# Reshaping a nanobody against a Halorussus winged helix-turn-helix regulator

The target is a winged helix-turn-helix transcriptional regulator from Halorussus, possibly a single domain of it: MTDATKPITDHVLLDVLGDSPRTRILTVLIDHPDTEFDAERLADYAGVNADTVNVHVSELESWGVVNRSDDDIRTNKDSDAVEAFADAEWELTEYLASKEDVGEVDDDMNPINP

The starting binder is a 119-residue nanobody: QVQLQESGGGLVQAGGSLRLSCAASGIIISGLYLAWYRQTPGKQRERIAIIFAGGSIRYVDSVKGRFTISRDDAKNTMYLQMNSLIPEDTAVYYCNLILFQGGSYSNFWGRGTQVTVSS

Predicted starting complex, target first:
């Protein structure tokens, strides 16, 4: 089967934390907590160079965010830090939804600013 | 011209089931944040379920185990399967999409569909 996985784009955690290889890898792990990856598959999901994955995964592992077994990389679902990132995504998306009361364009198609 | 149209609401007896649909037009739902909200009279609208952009799903405790959010990207439609309904589930249900575009975001809402659960 061909690999048709598209890298992550347009994610609230990338906007808040900054778009970097480590942030992309973290975000994929938070969003796919039940997926087992190898380095190449994780690189494909995150849209990063496979050569850099092991460095970032090693750092995340040192913080207890990632578990490794042989070549398999997976989210440590027992980690309070992992749960906190998932909670942040929940709260940040609620915040974005709550901004509906920010004005839309008026009848002349001009933006309405506060 | 993004439009979200909820359907599938109605009157159901306690213990019954309903399946809500949210059909989107003018926007592709794949890769977006997709959520269901509900609102009772005099209360603020509350989010009850979300599919995050990466596909993971989360619920509030009051519906966990009874409601299932899902999507069909080929039909560009989001769903909410509601089982074991209780009168406290009576509300107007709204679908919500969040899209990022060029470093900003857009927030879209449906018009809502009424669900009434009788005892």
């Amino acid at each position: 089967m061909t690999d048709a996985t598209k890298p992550i784009t347009d994610h609230v955690l990338l906007d808040v934390l900054g778009d970097s290889p480590r942030t992309r890898i973290l975000t994929v792990l938070i969003d796919h907590p039940d997926t087992e990856f190898d380095a190449e598959r994780l690189a494909d999901y995150a849209g990063v160079n496979a050569d850099t994955v092991n460095v970032h995964v090693s750092e995340l592992e040192s913080w207890g965010v990632v578990n490794r077994s042989d070549d398999d990389i997976r989210t440590n679902k027992d980690s309070d830090a992992v749960e906190a990132f998932a909670d942040a995504e929940w709260e940040l998306t609620e915040y974005l939804a709550s901004k509906e009361d920010v004005g839309e364009v008026d009848d002349d198609m001009n933006p309405i600013n506060p | 011209q993004v439009q979200l149209q909820e359907s599938g609401g109605g009157l159901v007896q306690a213990g019954g089931s309903l399946r809500l649909s949210c059909a989107a037009s003018g926007i592709i739902i794949s890769g977006l944040y997709l959520a269901w909200y509900r609102q009772t009279p005099g209360k603020q609208r509350e989010r009850i379920a979300i599919i995050f952009a990466g596909g993971s799903i989360r619920y509030v405790d009051s519906v966990k185990g009874r409601f299932t959010i899902s999507r069909d990207d080929a039909k560009n439609t989001m769903y909410l399967q509601m089982n074991s309904l209780i009168p406290e589930d009576t509300a107007v249900y709204y679908c919500n999409l969040i899209l990022f575009q060029g470093g900003s975001y857009s927030n879209f809402w449906g018009r809502g569909t009424q669900v009434t659960v009788s005892s």

The site centers on a helical stretch of the target from Glu83 to Ser98, which displays Trp90, Thr93, Leu96 and Ala97 among several acidic side chains. Beside it lie the segments from Asp10 to Asp15 and from Ile30 to Pro33. The nanobody meets this surface with its three CDR loops and part of its framework. Residues are numbered sequentially along each chain, not by an antibody scheme.

None of these nanobodies has been made or assayed, so every structure and binding effect is a prediction. Each trial modifies the reference, meaning the best design so far, and is compared with it.

## The central helix and the CDR loops around it

Trial 1 makes the replacement I98D in CDR3, where the binder's isoleucine rests against the target's Thr93, Leu96 and Ala97. The variant ranks far worse, and no reliable binding pose emerges. A carboxylate on this largely nonpolar patch would probably give up its water with no positive partner to compensate.

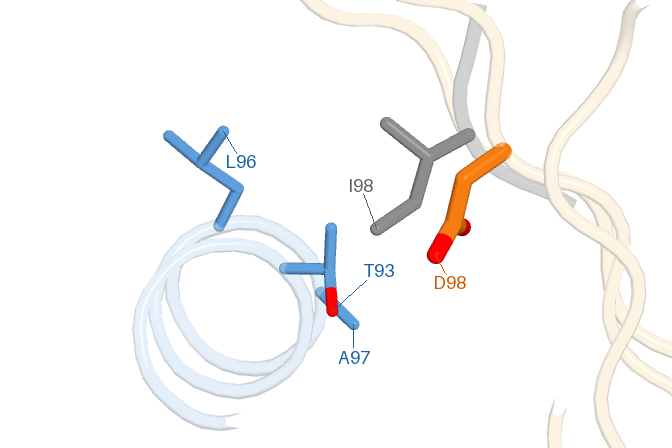
I98D beside the target's Thr93, Leu96 and Ala97, with the old side chain in gray, the new one in orange and target residues in blue. Throughout, dashed lines are the polar contacts of just the one model drawn; only those that persist from model to model count as bonds in the text.

Trial 2 tests I50T in CDR2, at a residue that touches the target's Trp90 and Thr93. The replacement is predicted to be neutral and is not kept. Threonine still meets Trp90 but no longer reaches Thr93. Elsewhere, binder Ser56 gains contact with target Pro33, while binder Tyr33 loses target Val12. A smaller side chain seems tolerable here, without offering an advantage.

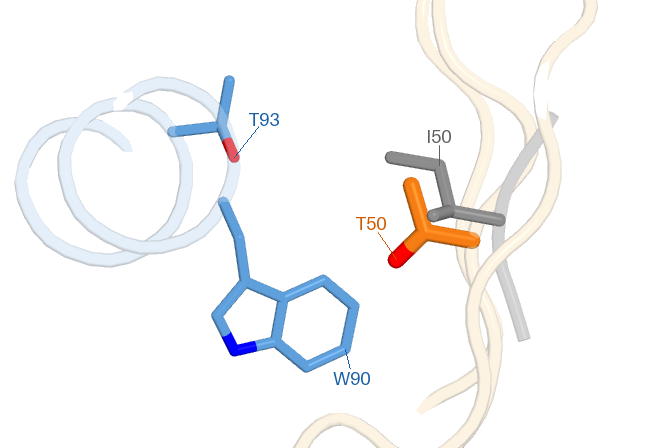
I50T with the target's Trp90 and Thr93.

Trial 3 introduces I28T in CDR1, where the isoleucine has no lasting contact with the target. It ranks about the same, so the reference stands. Threonine also stays clear of the target, and a few contacts lost elsewhere make no evident difference.

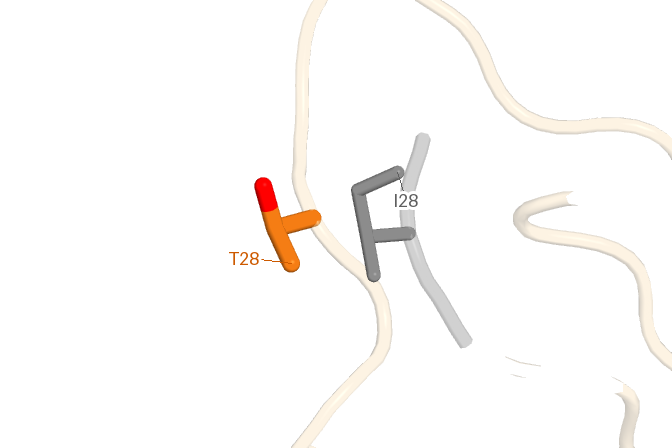
I28T, with no target residue near enough to draw.

Trial 4 makes Y33G in CDR1. This tyrosine lies against the target's Val12, Glu89 and Thr93 and hydrogen bonds to the Val12 backbone. The replacement is predicted to be deleterious. Glycine makes no persistent contact, and the pose shifts. The ring probably matters because it spans two parts of the site, the helix and the loop holding Val12.

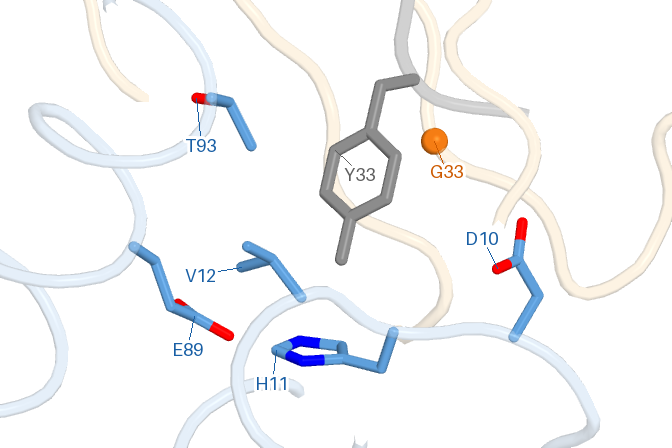
Y33G amid the target's Asp10, His11, Val12, Glu89 and Thr93.

Trial 5 combines F52R and R58T in CDR2 with N107E in CDR3. Phe52 covers the target's Glu89, Trp90 and Thr93. Arg58 forms a salt bridge with Asp87, hydrogen bonds to the Ala86 backbone and leans on Trp90. Asn107 hydrogen bonds to the backbone of Leu96 and Ala97.

Together they rank far worse, with no dependable pose. Losing an aromatic contact, losing a salt bridge and adding negative charge near an acidic surface are all plausible causes, but this trial cannot separate them.

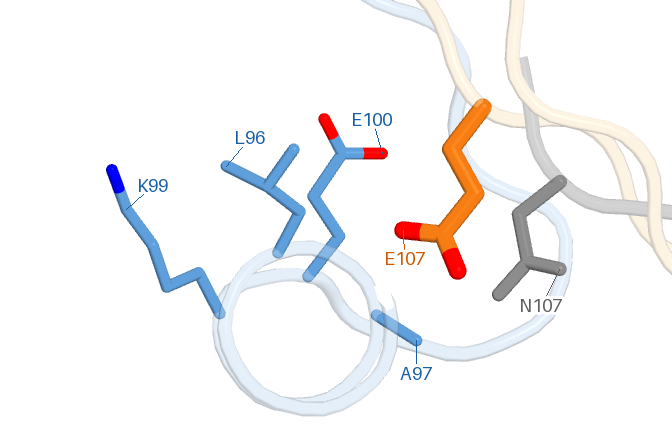
N107E near the target's Leu96, Ala97, Lys99 and Glu100.

## Around the target's Asp10 loop and Leu96

Trial 6 makes A53L in CDR2, where alanine only grazes the target's Asp31. The variant ranks better and becomes the reference. Leucine reaches lightly toward Asp10 and His11 as well as Asp31. Binder Tyr33 trades its contacts with target Val12 for a hydrogen bond to Glu89, the backbone of binder Gly102 bonds to target Asp10, and binder Ser56 meets target Pro33. Since the leucine's own contacts are faint, the benefit may come from these neighboring adjustments.

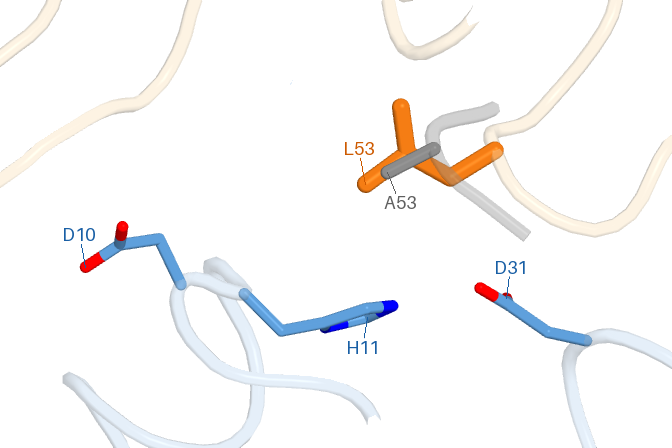
A53L with the target's Asp10, His11 and Asp31.

Trial 7 tests I98Y, replacing an isoleucine that now sits against the target's Leu96 and Ala97. It ranks worse. Tyrosine retains only Leu96, and the pose moves. Binder Tyr105 gains a hydrogen bond to target Asp15, but binder Gly102 loses Asp10 and binder Trp109 loses Ala97. Taken with the aspartate result, this suggests that position 98 suits a compact hydrophobic side chain.

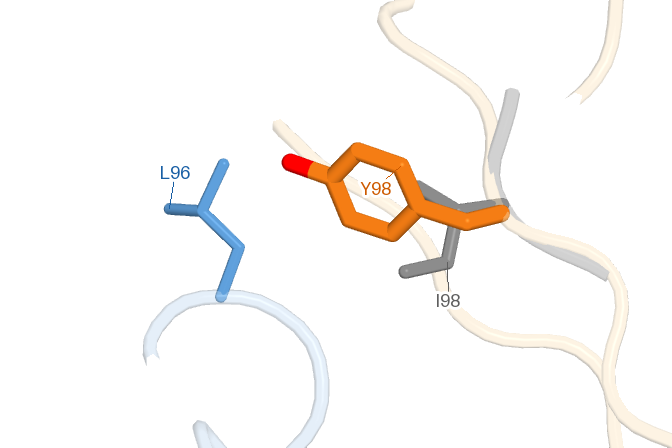
I98Y beside the target's Leu96, with the old binder laid onto the new pose.

Trial 8 makes F100V in CDR3. The phenylalanine presses against the target's Asp10, His11, Val12, Asp15 and Leu96. The replacement is predicted to be beneficial and joins A53L in the reference. Valine merely brushes those same residues, while binder Tyr33 settles against target Val12 and Glu89. Binder Arg58 loses its hydrogen bond to the target's Ala86 backbone. The large ring may have been crowding this corner, a reminder that more contact at one position need not make a better interface.

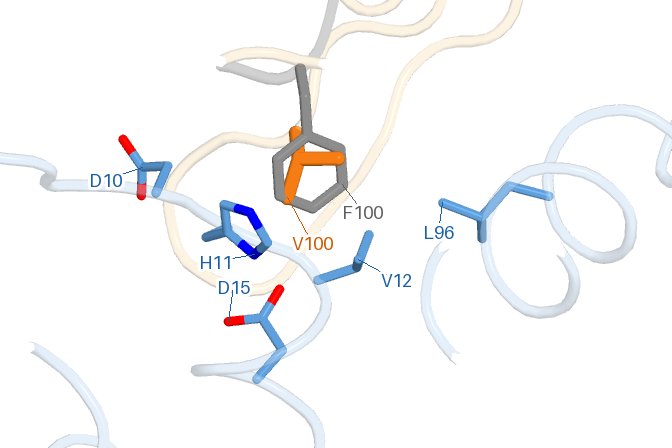
F100V among the target's Asp10, His11, Val12, Asp15 and Leu96.

Trial 9 combines R58G, V100D and G103Q. Arg58 now forms salt bridges with the target's Glu83 and Asp87 and lies along Ala86 and Trp90. Val100 has its light contacts around Val12, and Gly103, also in CDR3, skims target Asp15.

The combination ranks worse, and the pose shifts. Gly58 keeps only a trace of contact with Trp90, and Gln103 has no steady partner. Asp100 hydrogen bonds to the backbone of target His11 and Val12 but sits near the like charge of Asp15. The lost salt bridges and this repulsion may both contribute, although neither is tested alone.

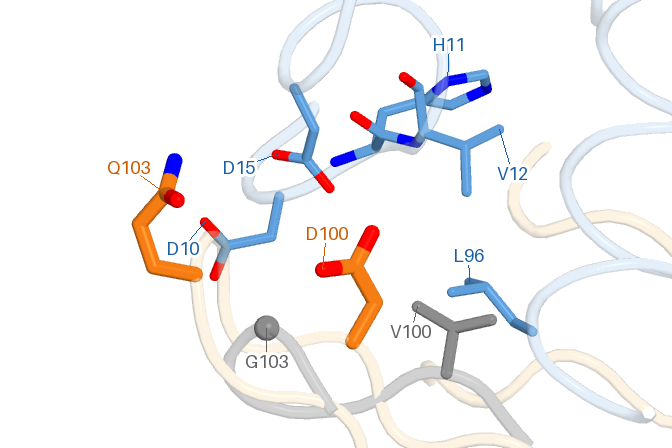
V100D and G103Q near the target's Asp10, His11, Val12, Asp15 and Leu96.

## The flanks near the target's Pro33 and Lys99

Trial 10 brings together S56A, I98V and N107I. Ser56, in CDR2, touches the target's Pro33. Ile98 rests on Leu96 and Ala97, and Asn107 hydrogen bonds to their backbone.

The set is predicted to be strongly deleterious. Ala56 keeps Pro33 and adds contact with target Asp31, including a hydrogen bond between backbones. Val98 scarcely reaches Leu96 and Ala97, while Ile107 lies against them but has no side-chain group for hydrogen bonding. A looser hold on this end of the helix is a reasonable explanation, though no single replacement can be blamed.

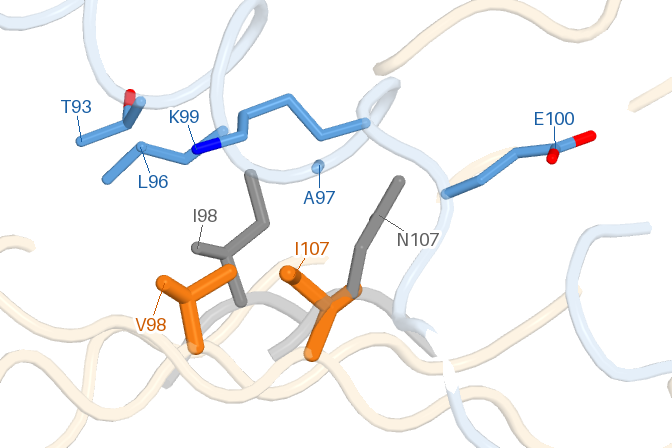
N107I and I98V with the target's Thr93, Leu96, Ala97, Lys99 and Glu100.

Trial 11 applies I28T to the current reference, in which Ile28 still has no stable target partner. The effect is again predicted to be neutral, and the replacement is left out. Threonine gains no contact, as fits a position outside the interface.

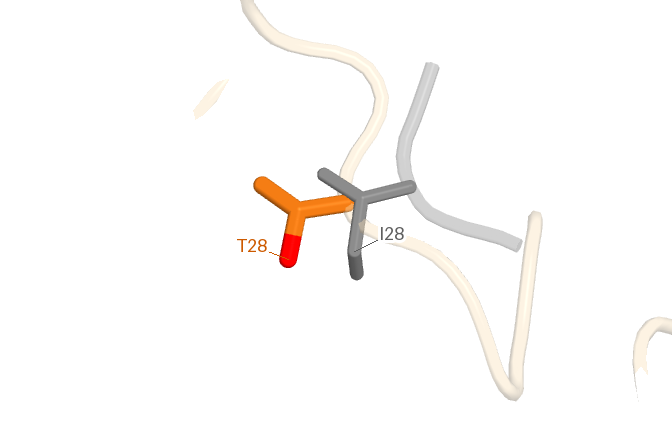
I28T in the current reference, with no target residue close enough to show.

Trial 12 makes Y105F in CDR3, where the tyrosine lies against the target's Leu96 and Lys99. The ranking is essentially unchanged, so tyrosine stays. Phenylalanine keeps both contacts and adds target Val102. In this pose the ring appears to matter more than its hydroxyl.

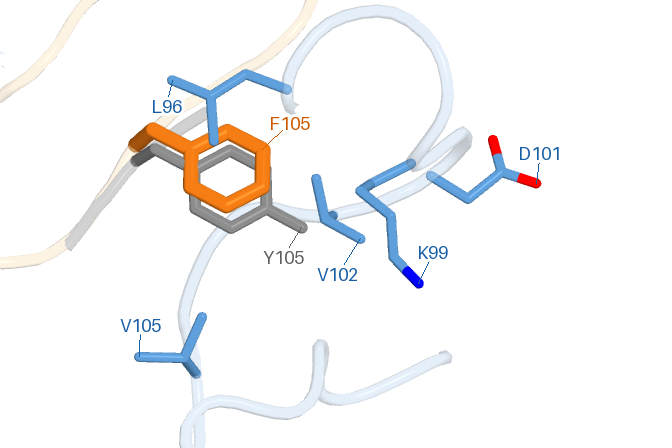
Y105F with the target's Leu96, Lys99, Asp101, Val102 and Val105.

Trial 13 combines I28T, S56A and R58K. Ile28 is away from the target, Ser56 touches target Pro33, and Arg58 pairs with target Glu83 and Asp87 while resting along Ala86 and Trp90.

The variant ranks level with the reference and is not adopted. In a shifted pose, Thr28 remains free and Ala56 adds a backbone hydrogen bond to target Asp31. Lys58 keeps the Asp87 salt bridge and the contacts with Ala86 and Trp90, but not Glu83. Small gains and losses may be cancelling.

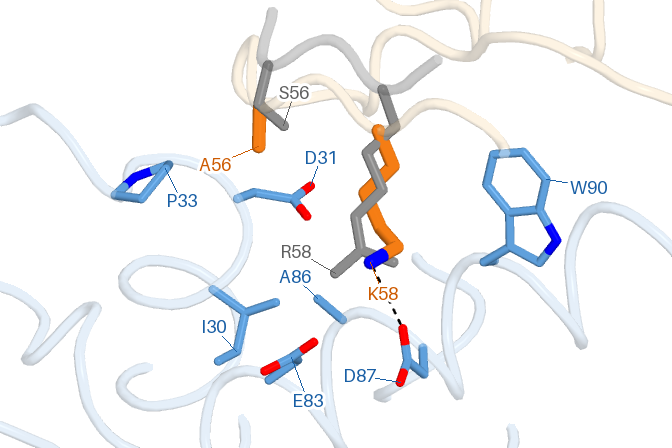
R58K and S56A with the target's Ile30, Asp31, Pro33, Glu83, Ala86, Asp87 and Trp90.

Trial 14 tests S56A alone, at the serine next to the target's Pro33. It ranks worse. Alanine still touches Pro33, and binder Gly54 and Arg58 even gain hydrogen bonds, so the contacts do not explain the decline. The Asp31 bond seen in both combinations containing Ala56 is absent, showing how much a replacement's contacts can depend on context.

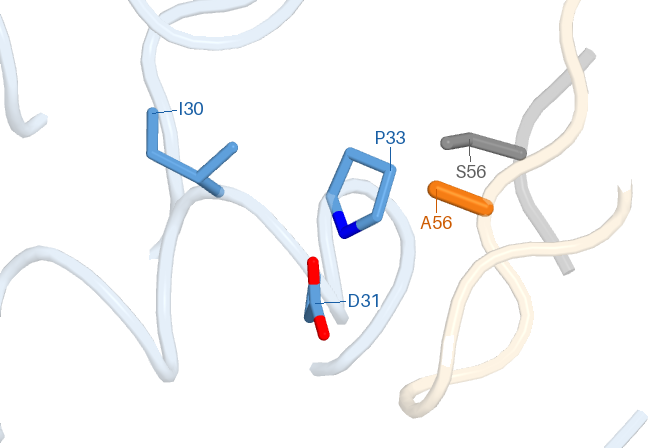
S56A beside the target's Ile30, Asp31 and Pro33.

## The Trp90 face and the edge at Glu100

Trial 15 combines I27V in CDR1 with I50F and R58K in CDR2. Ile27 has no regular target contact, Ile50 touches the target's Trp90 and Thr93, and Arg58 bridges to Glu83 and Asp87 alongside Ala86 and Trp90.

This variant ranks better, and all three replacements enter the reference. Val27 stays off the target, Phe50 lies on Trp90 and Thr93, and Lys58 keeps both salt bridges and the Trp90 contact. As the pose shifts, binder Phe52 moves from target Trp90 to Ala86, and binder Ile98 regains target Thr93. Binder Tyr37 closes on target Glu94, although binder Arg47 loses its salt bridge there and binder Tyr33 loses target Val12. A broader aromatic surface against Trp90 may help, but the gain can only be credited to the group.

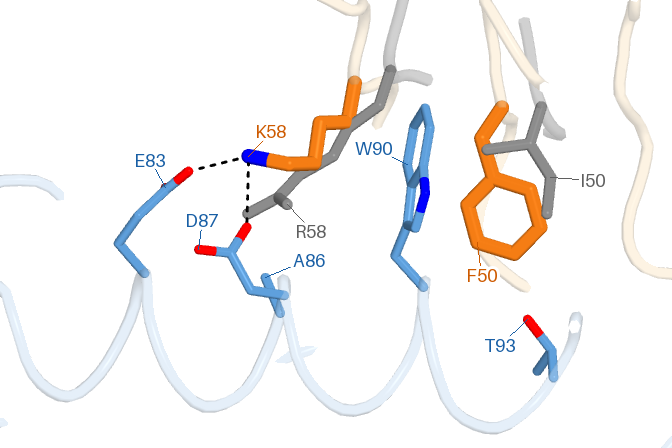
R58K and I50F facing the target's Glu83, Ala86, Asp87, Trp90 and Thr93.

Trial 16 makes S104T in CDR3, where serine is at the very limit of contact with the target's Glu100. The replacement is predicted to be neutral and is not retained. Threonine is just as marginal, so its extra methyl probably finds nothing to engage.

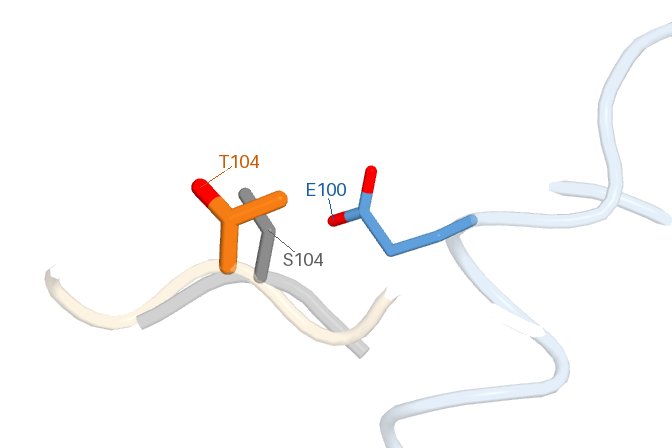
S104T near the target's Glu100.

## The assembled interface

The best design comes from trial 15 and carries I27V, I50F, A53L, R58K and F100V. It ranks far better than the starting nanobody, and its interface is predicted with confidence.

Its sequence is: QVQLQESGGGLVQAGGSLRLSCAASGVIISGLYLAWYRQTPGKQRERIAFIFLGGSIKYVDSVKGRFTISRDDAKNTMYLQMNSLIPEDTAVYYCNLILVQGGSYSNFWGRGTQVTVSS

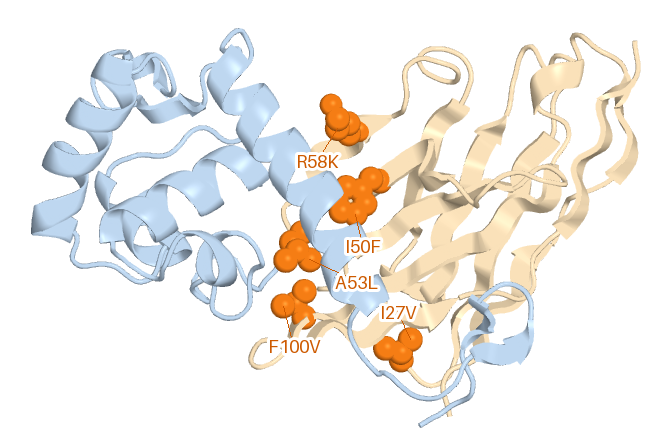
The whole final complex, with the target in pale blue, the binder in pale orange and the side chains that differ from the start as orange spheres.

## What this target wants from a binder

The predictions favor a binder that covers the target's helix with aromatic and aliphatic side chains. Binder Phe50 and Val60 meet Trp90, Phe52 covers Ala86 and Glu89, and Ile98 fits against Thr93 and Ala97. Tyr33 supplies both a ring and a hydrogen bond at target Glu89, while position 105 accepts either tyrosine or phenylalanine near target Leu96.

Polar contacts border this core. The favored designs keep a positive residue at binder position 58, facing the target's Glu83 and Asp87. In the framework, Tyr37 and Arg47 hydrogen bond to target Glu94 and Thr93 respectively, though neither is varied here. Near the target's Asp10 and His11, the predictions prefer medium-sized aliphatic residues, leucine at binder position 53 and valine at 100.

They disfavor aspartate or tyrosine at binder position 98, glycine at 33 and alanine alone at 56. Adding acidic residues near this acidic surface, removing the charge at 58 and replacing Asn107 also look risky, although that evidence comes mostly from combined replacements. Threonine at binder position 28 or 104 is predicted to make little difference.